The target is a phage baseplate plug family protein from Methylobacteriaceae.

Target sequence: MSVYTIALSGRPERFQVMLHSITYTFRLIYCDTDQGGWMLDIGDPQGTPILCGIPLLPGQNLIGQHQHLDIGGEGAGLYCKTVSGEPPNAFNLSDATLIFVEGGTDAAIG

Starting nanobody, numbered sequentially along its chain: DVQLVESGGGLVQPGGSLRLSCAASESDFSRKIMAWYRQGPGEQRELVAVISSRGNAEYADSVKGRFTISRDNAKNMVYLLMSNLRPEDTAVYYCNRFFARPWGQGTQVTVSS

Folding the sequences together gives this model.
């Protein structure tokens, strides 16, 4: 009901996921910036962009500054958890997990 | 139609050094994230080092401090300087764009007494 785990393949990928009965398209890409890093793009079921370029920063609500988009419903959270507590690098995305938290959930994540 | 030619492998003693080279096809090289991979006997291919288009590098834990990836965008070259080589570094080494296919022939590195 309240907290869901989304596994990642560890490679660039595109897949659909249902969050609060709404289907989204997730795309994981590694961005060629000065610092480098994995980014998440979120789109509708047809792949039309909703929110793009989200860095996978542990300990932050990845959609928290974009609540007006109602991703996963009002008040929802999306988090990245890694073994090290650091953002995933080119080698260890497969050790990262995305965690979806429904709005109104009393979760210890954050 | 992308062409990647690895070279510079050989037989080397433990503790030795080698520099691998990767000649890439010229178009768009400067904008690509490049990587070195290796495949040991009976093993799956594994990522060894990654270099961004701007020269930022990341390494597998097993090679940190011993291997250095670099690039020369003017010459469309990627290099892997391998120092303090160990027998477990024995593998065929491949260069490619990060998570891209197909693979080239690779270059054999053998670390043995």
């Amino acid at each position: 009901m309240s907290v869901y785990t989304i596994a990642l393949s560890g490679r660039p990928e595109r897949f659909q996921v249902m969050l609060h009965s709404i289907t989204y398209t997730f795309r994981l890409i590694y961005c060629d910036t000065d610092q480098g890093g994995w980014m998440l793009d979120i789109g509708d079921p047809q792949g039309t962009p909703i929110l793009c370029g989200i860095p996978l920063l542990p300990g932050q609500n990845l959609i928290g500054q974009h609540q007006h988009l109602d991703i996963g419903g009002e008040g929802a959270g999306l988090y990245c958890k890694t073994v090290s507590g650091e953002p995933p690098n080119a080698f260890n995305l497969s050790d990262a997990t995305l965690i979806f938290v429904e709005g109104g959930t009393d979760a210890a994540i954050g | 139609d992308v062409q990647l030619v690895e070279s510079g492998g050989g037989l080397v003693q433990p503790g030795g050094s080698l520099r691998l080279s990767c000649a890439a096809s010229e178009s768009d090289f400067s904008r690509k994230i490049m990587a070195w991979y290796r495949q040991g006997p009976g093993e799956q291919r594994e990522l060894v080092a990654v270099i961004s288009s701007r020269g930022n590098a990341e390494y597998a834990d097993s090679v940190k401090g011993r291997f250095t990836i670099s690039r020369d965008n003017a010459k469309n070259m990627v290099y892997l300087l391998m120092s303090n080589l160990r027998p477990e570094d024995t593998a065929v080494y491949y260069c490619n764009r990060f998570f891209a296919r197909p693979w080239g022939q690779g270059t054999q590195v053998t670390v043995s007494s």

All structures here are computed, as is every verdict on whether a mutation strengthens, weakens or preserves binding; none is measured.

The first design combines R31->L in CDR1 with S52->F in CDR2, and predicted binding is much weaker. In the starting nanobody, both residues only graze the target's D32. With two hydrophobic side chains beside this acidic loop residue, the binder can no longer be placed reliably. Lost charge or added bulk could be responsible, and the starting nanobody remains the template.

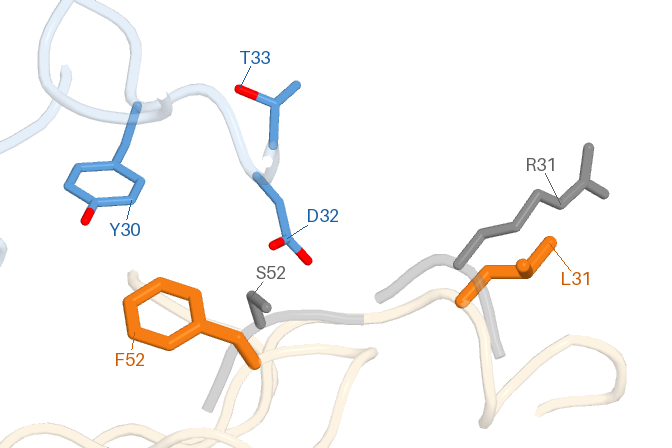
S52->F and R31->L near target Y30, D32 and T33, with old side chains in gray, new ones in orange and target residues in blue. In every panel, a dashed line is a polar contact in that particular model; the discussion ignores those that don't recur across predictions.

Pairing R54->Y with E58->F, both in CDR2, also makes predicted binding much weaker. The template's R54 forms a salt bridge with target D34, while its E58 hydrogen-bonds to target Y30 and the backbone of A90 and lies against F91. Tyrosine cannot supply the charge, nor phenylalanine the hydrogen bonds, which may explain why no dependable binding mode emerges.

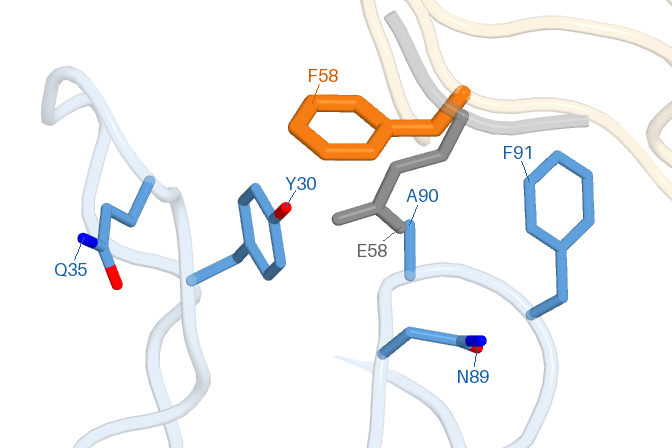
E58->F with target Y30, Q35, N89, A90 and F91.

With F98->P and F99->W in CDR3, predicted binding is much stronger. The binder's F98 had rested against target Y30, W38 and A90, and its F99 against R11, P12 and W38. Now P98 meets only Y30, while W99 spans P12, Y30, W38 and A90. Plausibly the compact proline makes room for one broad ring to cover this nonpolar patch.

The polar contacts rearrange too. Binder S53 lets go of target D32, and binder R54 of target D34, while binder R31 and I33 gain backbone-to-backbone hydrogen bonds with target D34 and D32, respectively. This design becomes the template.

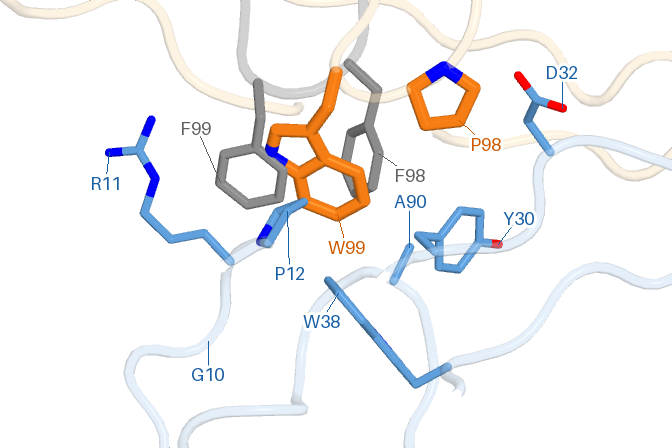
F99->W and F98->P among target G10, R11, P12, Y30, D32, W38 and A90.

R31->H together with W99->E gives much weaker predicted binding, and the complex has no trustworthy arrangement. In the template, R31 holds target D34 by a salt bridge as well as through the backbone, and a mostly neutral histidine is a poor partner for that acid. Glutamate, meanwhile, would bring a charge to the nonpolar patch that W99 covers. Either could be costly.

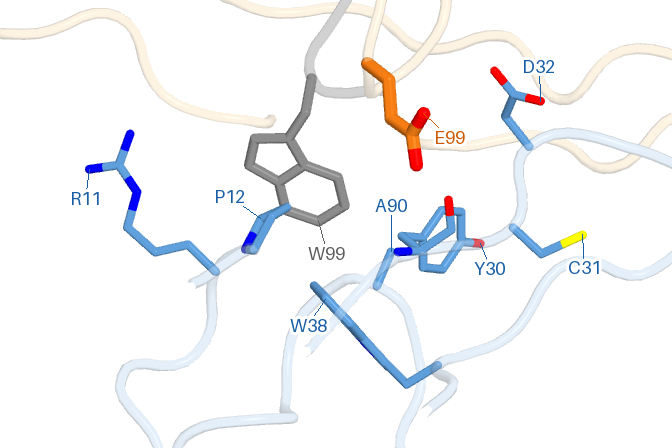
W99->E, with the variant laid onto the template's pose, near target P12, Y30, W38 and A90.

The next design carries R31->I and W99->Y, and its predicted binding is weaker. Binder Y99 keeps contact with target P12, Y30 and W38 and hydrogen-bonds to the backbone of A90. Binder I31, however, loses both the salt bridge and the backbone bond to target D34. Although binder K32 gains a salt bridge with target D32, the loss at position 31 seems the likelier influence.

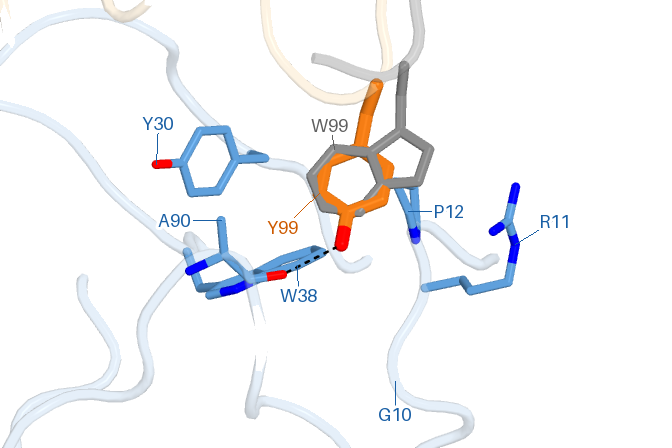
W99->Y beside target P12, Y30, W38 and A90.

Predicted binding is likewise weaker for R31->E with Y59->I. Binder position 59, in CDR2, only brushes target F91 before and after. Binder E31 brings a negative charge near target D32 and D34 and keeps neither of arginine's bonds. Binder S53 also loses its backbone bond to D34, and R97 its salt bridge to D32, suggesting that repulsion loosens the grip on the whole loop.

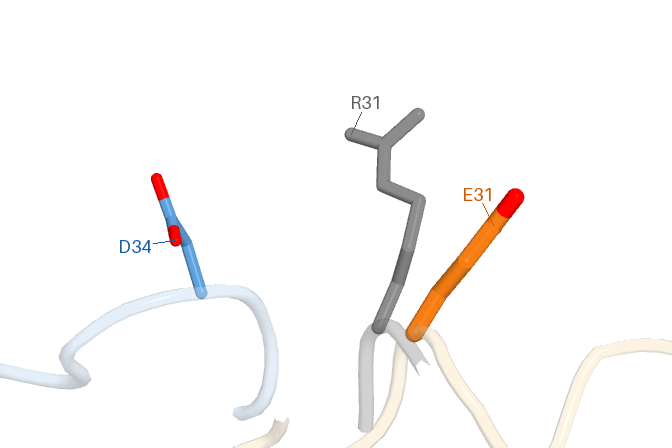
R31->E next to target D34.

Two conservative CDR1 mutations, K32->R and I33->V, make predicted binding stronger. Where binder K32 hardly reached the target, R32 forms a salt bridge with target D32 and leans on T33. Binder V33 retains the backbone bond to D32 while giving up contact with target Y30 and D34. Arginine's reach or valine's smaller size may let the loops settle together, and both are carried into the new template.

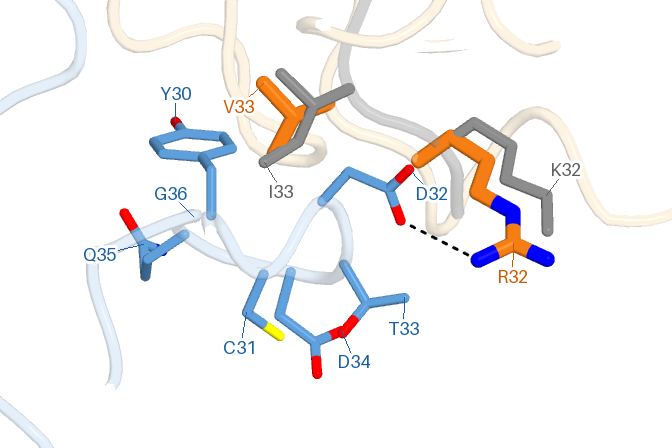
I33->V and K32->R along the target segment from Y30 to G36.

V50->I in CDR2 with W99->F leaves predicted binding about the same. Binder F99 touches the same target residues as tryptophan did: P12, Y30, W38 and A90. Binder I50 stays against target F91 and exchanges A90 for Y30, and binder E58 gains a hydrogen bond to target N89. The nonpolar surface appears to tolerate some variation in shape. The template keeps V50 and W99.

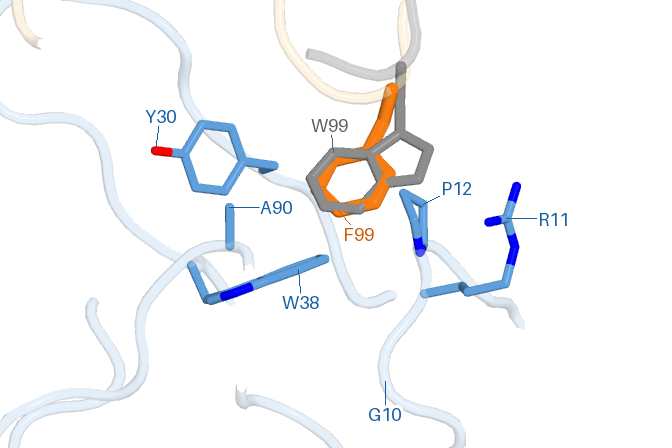
W99->F with target P12, Y30, W38 and A90.

When S52->Q is combined with P98->D, predicted binding is much weaker and the binder's position becomes uncertain. The template's S52 sits against target Q35, and its P98 against target Y30. Glutamine may be too long for the first site, while aspartate replaces a rigid nonpolar ring with a charge beside an aromatic residue. Their effects cannot be separated.

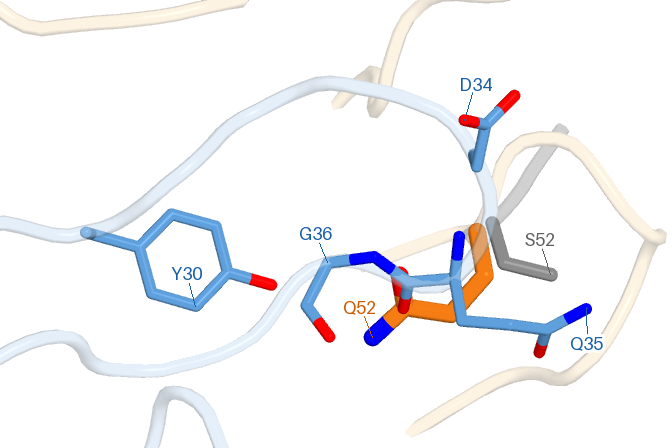
S52->Q, with the variant laid onto the template's pose, near target Y30, D34, Q35 and G36.

The CDR2 pair S52->V and N56->R yields stronger predicted binding. Binder V52 rests against target Q35 as serine did, but offers more nonpolar surface. Binder N56 had hydrogen-bonded to Q35, and R56 now bonds to that residue's backbone. Elsewhere, binder V33 gains contact with target Y30, and E58 a hydrogen bond to the backbone of target A90. The pair seems to seat the binder more snugly, and it joins the template.

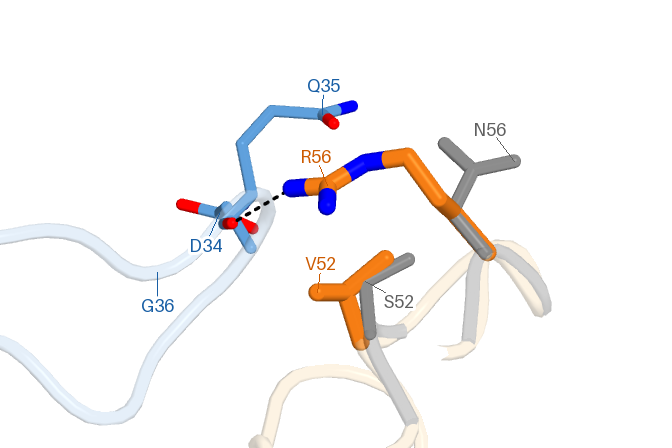
S52->V and N56->R beside target D34, Q35 and G36.

Predicted binding is essentially unchanged by R32->K with Y59->D. Binder K32 gives up the salt bridge to target D32 and the close contact with T33, while D59, like tyrosine, only skims target F91. The salt bridge from position 32 therefore looks dispensable, at least in this combination. R32 and Y59 stay in the template.

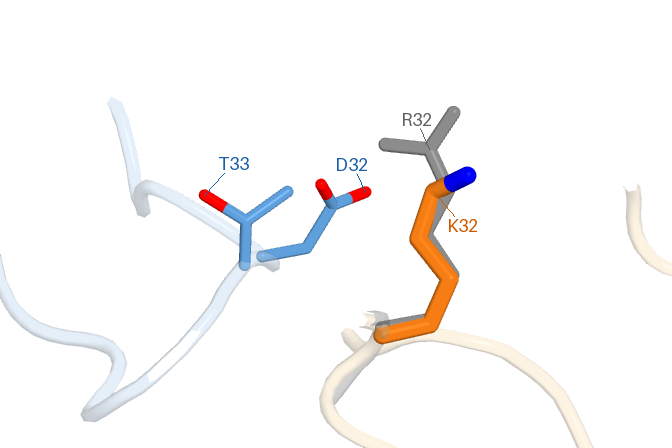
R32->K near target D32 and T33.

Changing the same positions by R32->Y and Y59->F makes predicted binding much weaker. Binder F59 remains marginal, but Y32 finds no lasting contact and the binder shifts. Its R31 releases target D34 and its V33 loses the backbone bond to target D32, while its S53 and R54 return to their starting partners. Since lysine was tolerated, position 32 may need a positive or flexible side chain more than a particular salt bridge.

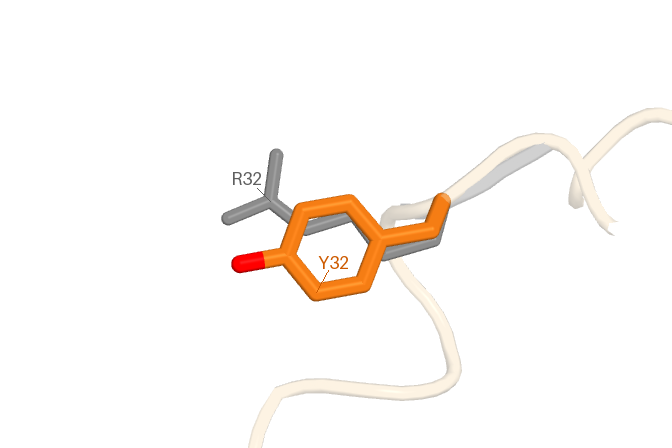
R32->Y, with the template laid onto the new pose and no target residue close enough to be drawn.

A design with both R31->Y and R32->Y has much weaker predicted binding as well. Binder Y31 merely grazes target D32, Y32 has no stable partner, and the salt bridges of both arginines disappear. The backbone bond from binder V33 to target D32 goes too, as does the contact of V52 with target Q35. Neutral rings seem poorly suited to holding CDR1 against this acidic loop.

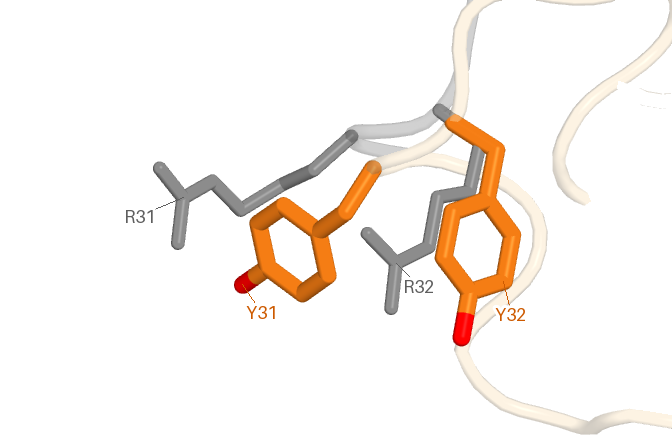
R31->Y and R32->Y, with the template laid onto the new pose and no target residue near enough to appear.

P98->F with W99->Y produces much weaker predicted binding. Binder F98 reclaims target Y30, W38 and A90, leaving Y99 with R11 and P12, much like the starting arrangement. The pose moves, and binder R31 and R32 lose their salt bridges. Because Y99 reached the main patch when proline preceded it, the bulky residue at 98 is the likelier cause of the displacement.

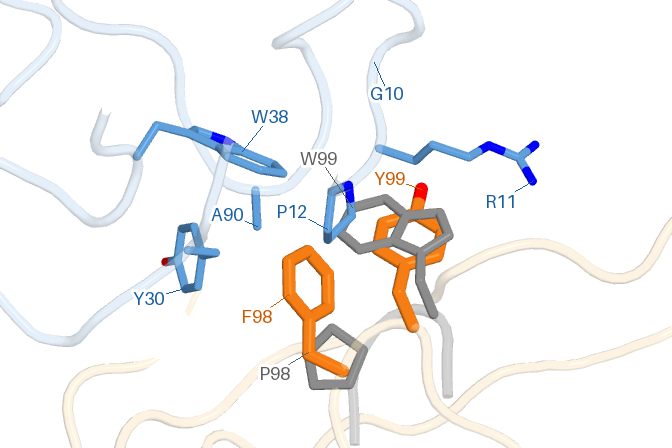
W99->Y and P98->F among target R11, P12, Y30, W38 and A90.

For V33->Y with S53->H, predicted binding is much weaker. Binder Y33 actually extends its contacts, reaching target G36 and hydrogen-bonding to the backbone of D34 and Q35. But binder H53 loses serine's hydrogen bonds to target D34, and binder R31 its backbone bond to the same residue. Larger side chains apparently disturb the close fit against this loop, and new contacts do not compensate.

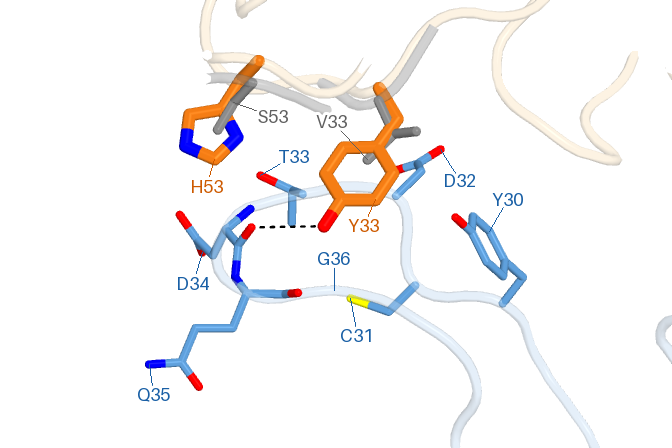
V33->Y and S53->H along target residues Y30 to G36.

Introducing S53->R and, in CDR3, R97->H leads to weaker predicted binding. Binder R53 keeps the backbone-to-backbone bond with target D34, but loses serine's additional hydrogen bond and makes no salt bridge. Binder H97 gives up arginine's salt bridge and close contact with target D32. A positive charge near the acidic loop seems useful only where it is suitably placed.

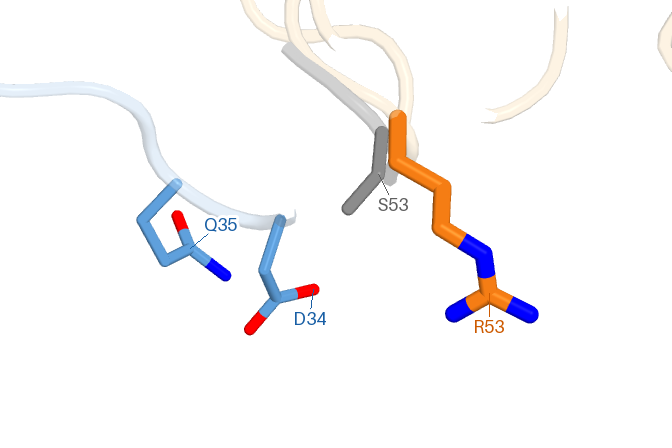
S53->R beside target D34 and Q35.

V52->I with Y59->P also weakens predicted binding. Binder I52 still meets target Q35, and P59 remains peripheral to target F91, so their own contacts do not explain the result. Neighboring contacts do suffer: binder V50 leaves target A90, R56 loses its bond to Q35, and E58 leaves N89. Proline may distort the binder's backbone, or isoleucine may be slightly too large.

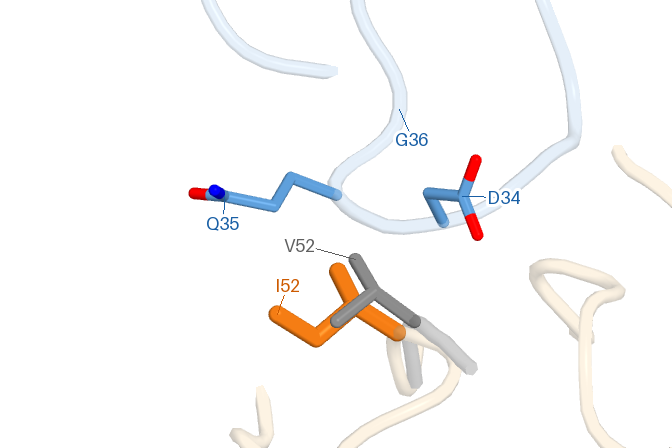
V52->I near target D34, Q35 and G36.

With V33->M and E58->L, predicted binding is much weaker and no convincing complex forms. The template's V33 fits against target Y30, D32 and T33, where a longer methionine may crowd the loop. Its E58 lies along target N89 and F91 and hydrogen-bonds to the backbone of A90, which a leucine side chain cannot do. The template is retained.

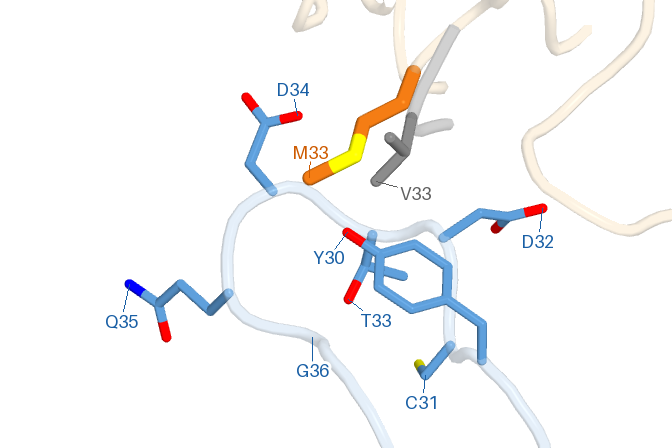
V33->M beside the target stretch from Y30 to G36.

The best design overall carries K32->R, I33->V, S52->V, N56->R, F98->P and F99->W. Its predicted binding is much stronger than that of the starting nanobody, and its interface is modelled with confidence.

Final sequence: DVQLVESGGGLVQPGGSLRLSCAASESDFSRRVMAWYRQGPGEQRELVAVIVSRGRAEYADSVKGRFTISRDNAKNMVYLLMSNLRPEDTAVYYCNRPWARPWGQGTQVTVSS

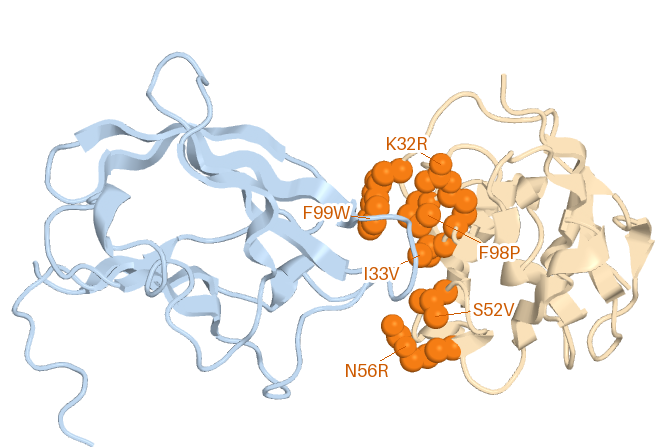
The whole final complex, with the target in pale blue, the binder in pale orange and side chains that differ from the start as orange spheres.

The predictions favor a binder that covers the target's nonpolar patch while gripping its acidic loop, though the mutations came in pairs and individual preferences are inferred. The patch of P12, Y30, W38 and A90 suits an aromatic residue at binder position 99, tryptophan or possibly phenylalanine, preceded by a compact proline at 98. Nearby, target A90 and F91 are met by the binder's framework L47 and by V50, with framework A60 also against F91 and E58 bonding to the A90 backbone.

The target loop from D32 to Q35 favors arginine at binder positions 31 and 97, arginine or lysine at 32, and backbone hydrogen bonds from 31, 33 and 53. Small side chains suit the close contacts, with valine at 33 and 52 and serine at 53, while R56 reaches the backbone of target Q35.

The same predictions argue against replacing R31, against tyrosine at binder position 32, and against bulk at 33, 52, 53 or 98. They also disfavor acids at 98 or 99, hydrophobic replacements for E58, and possibly proline at 59.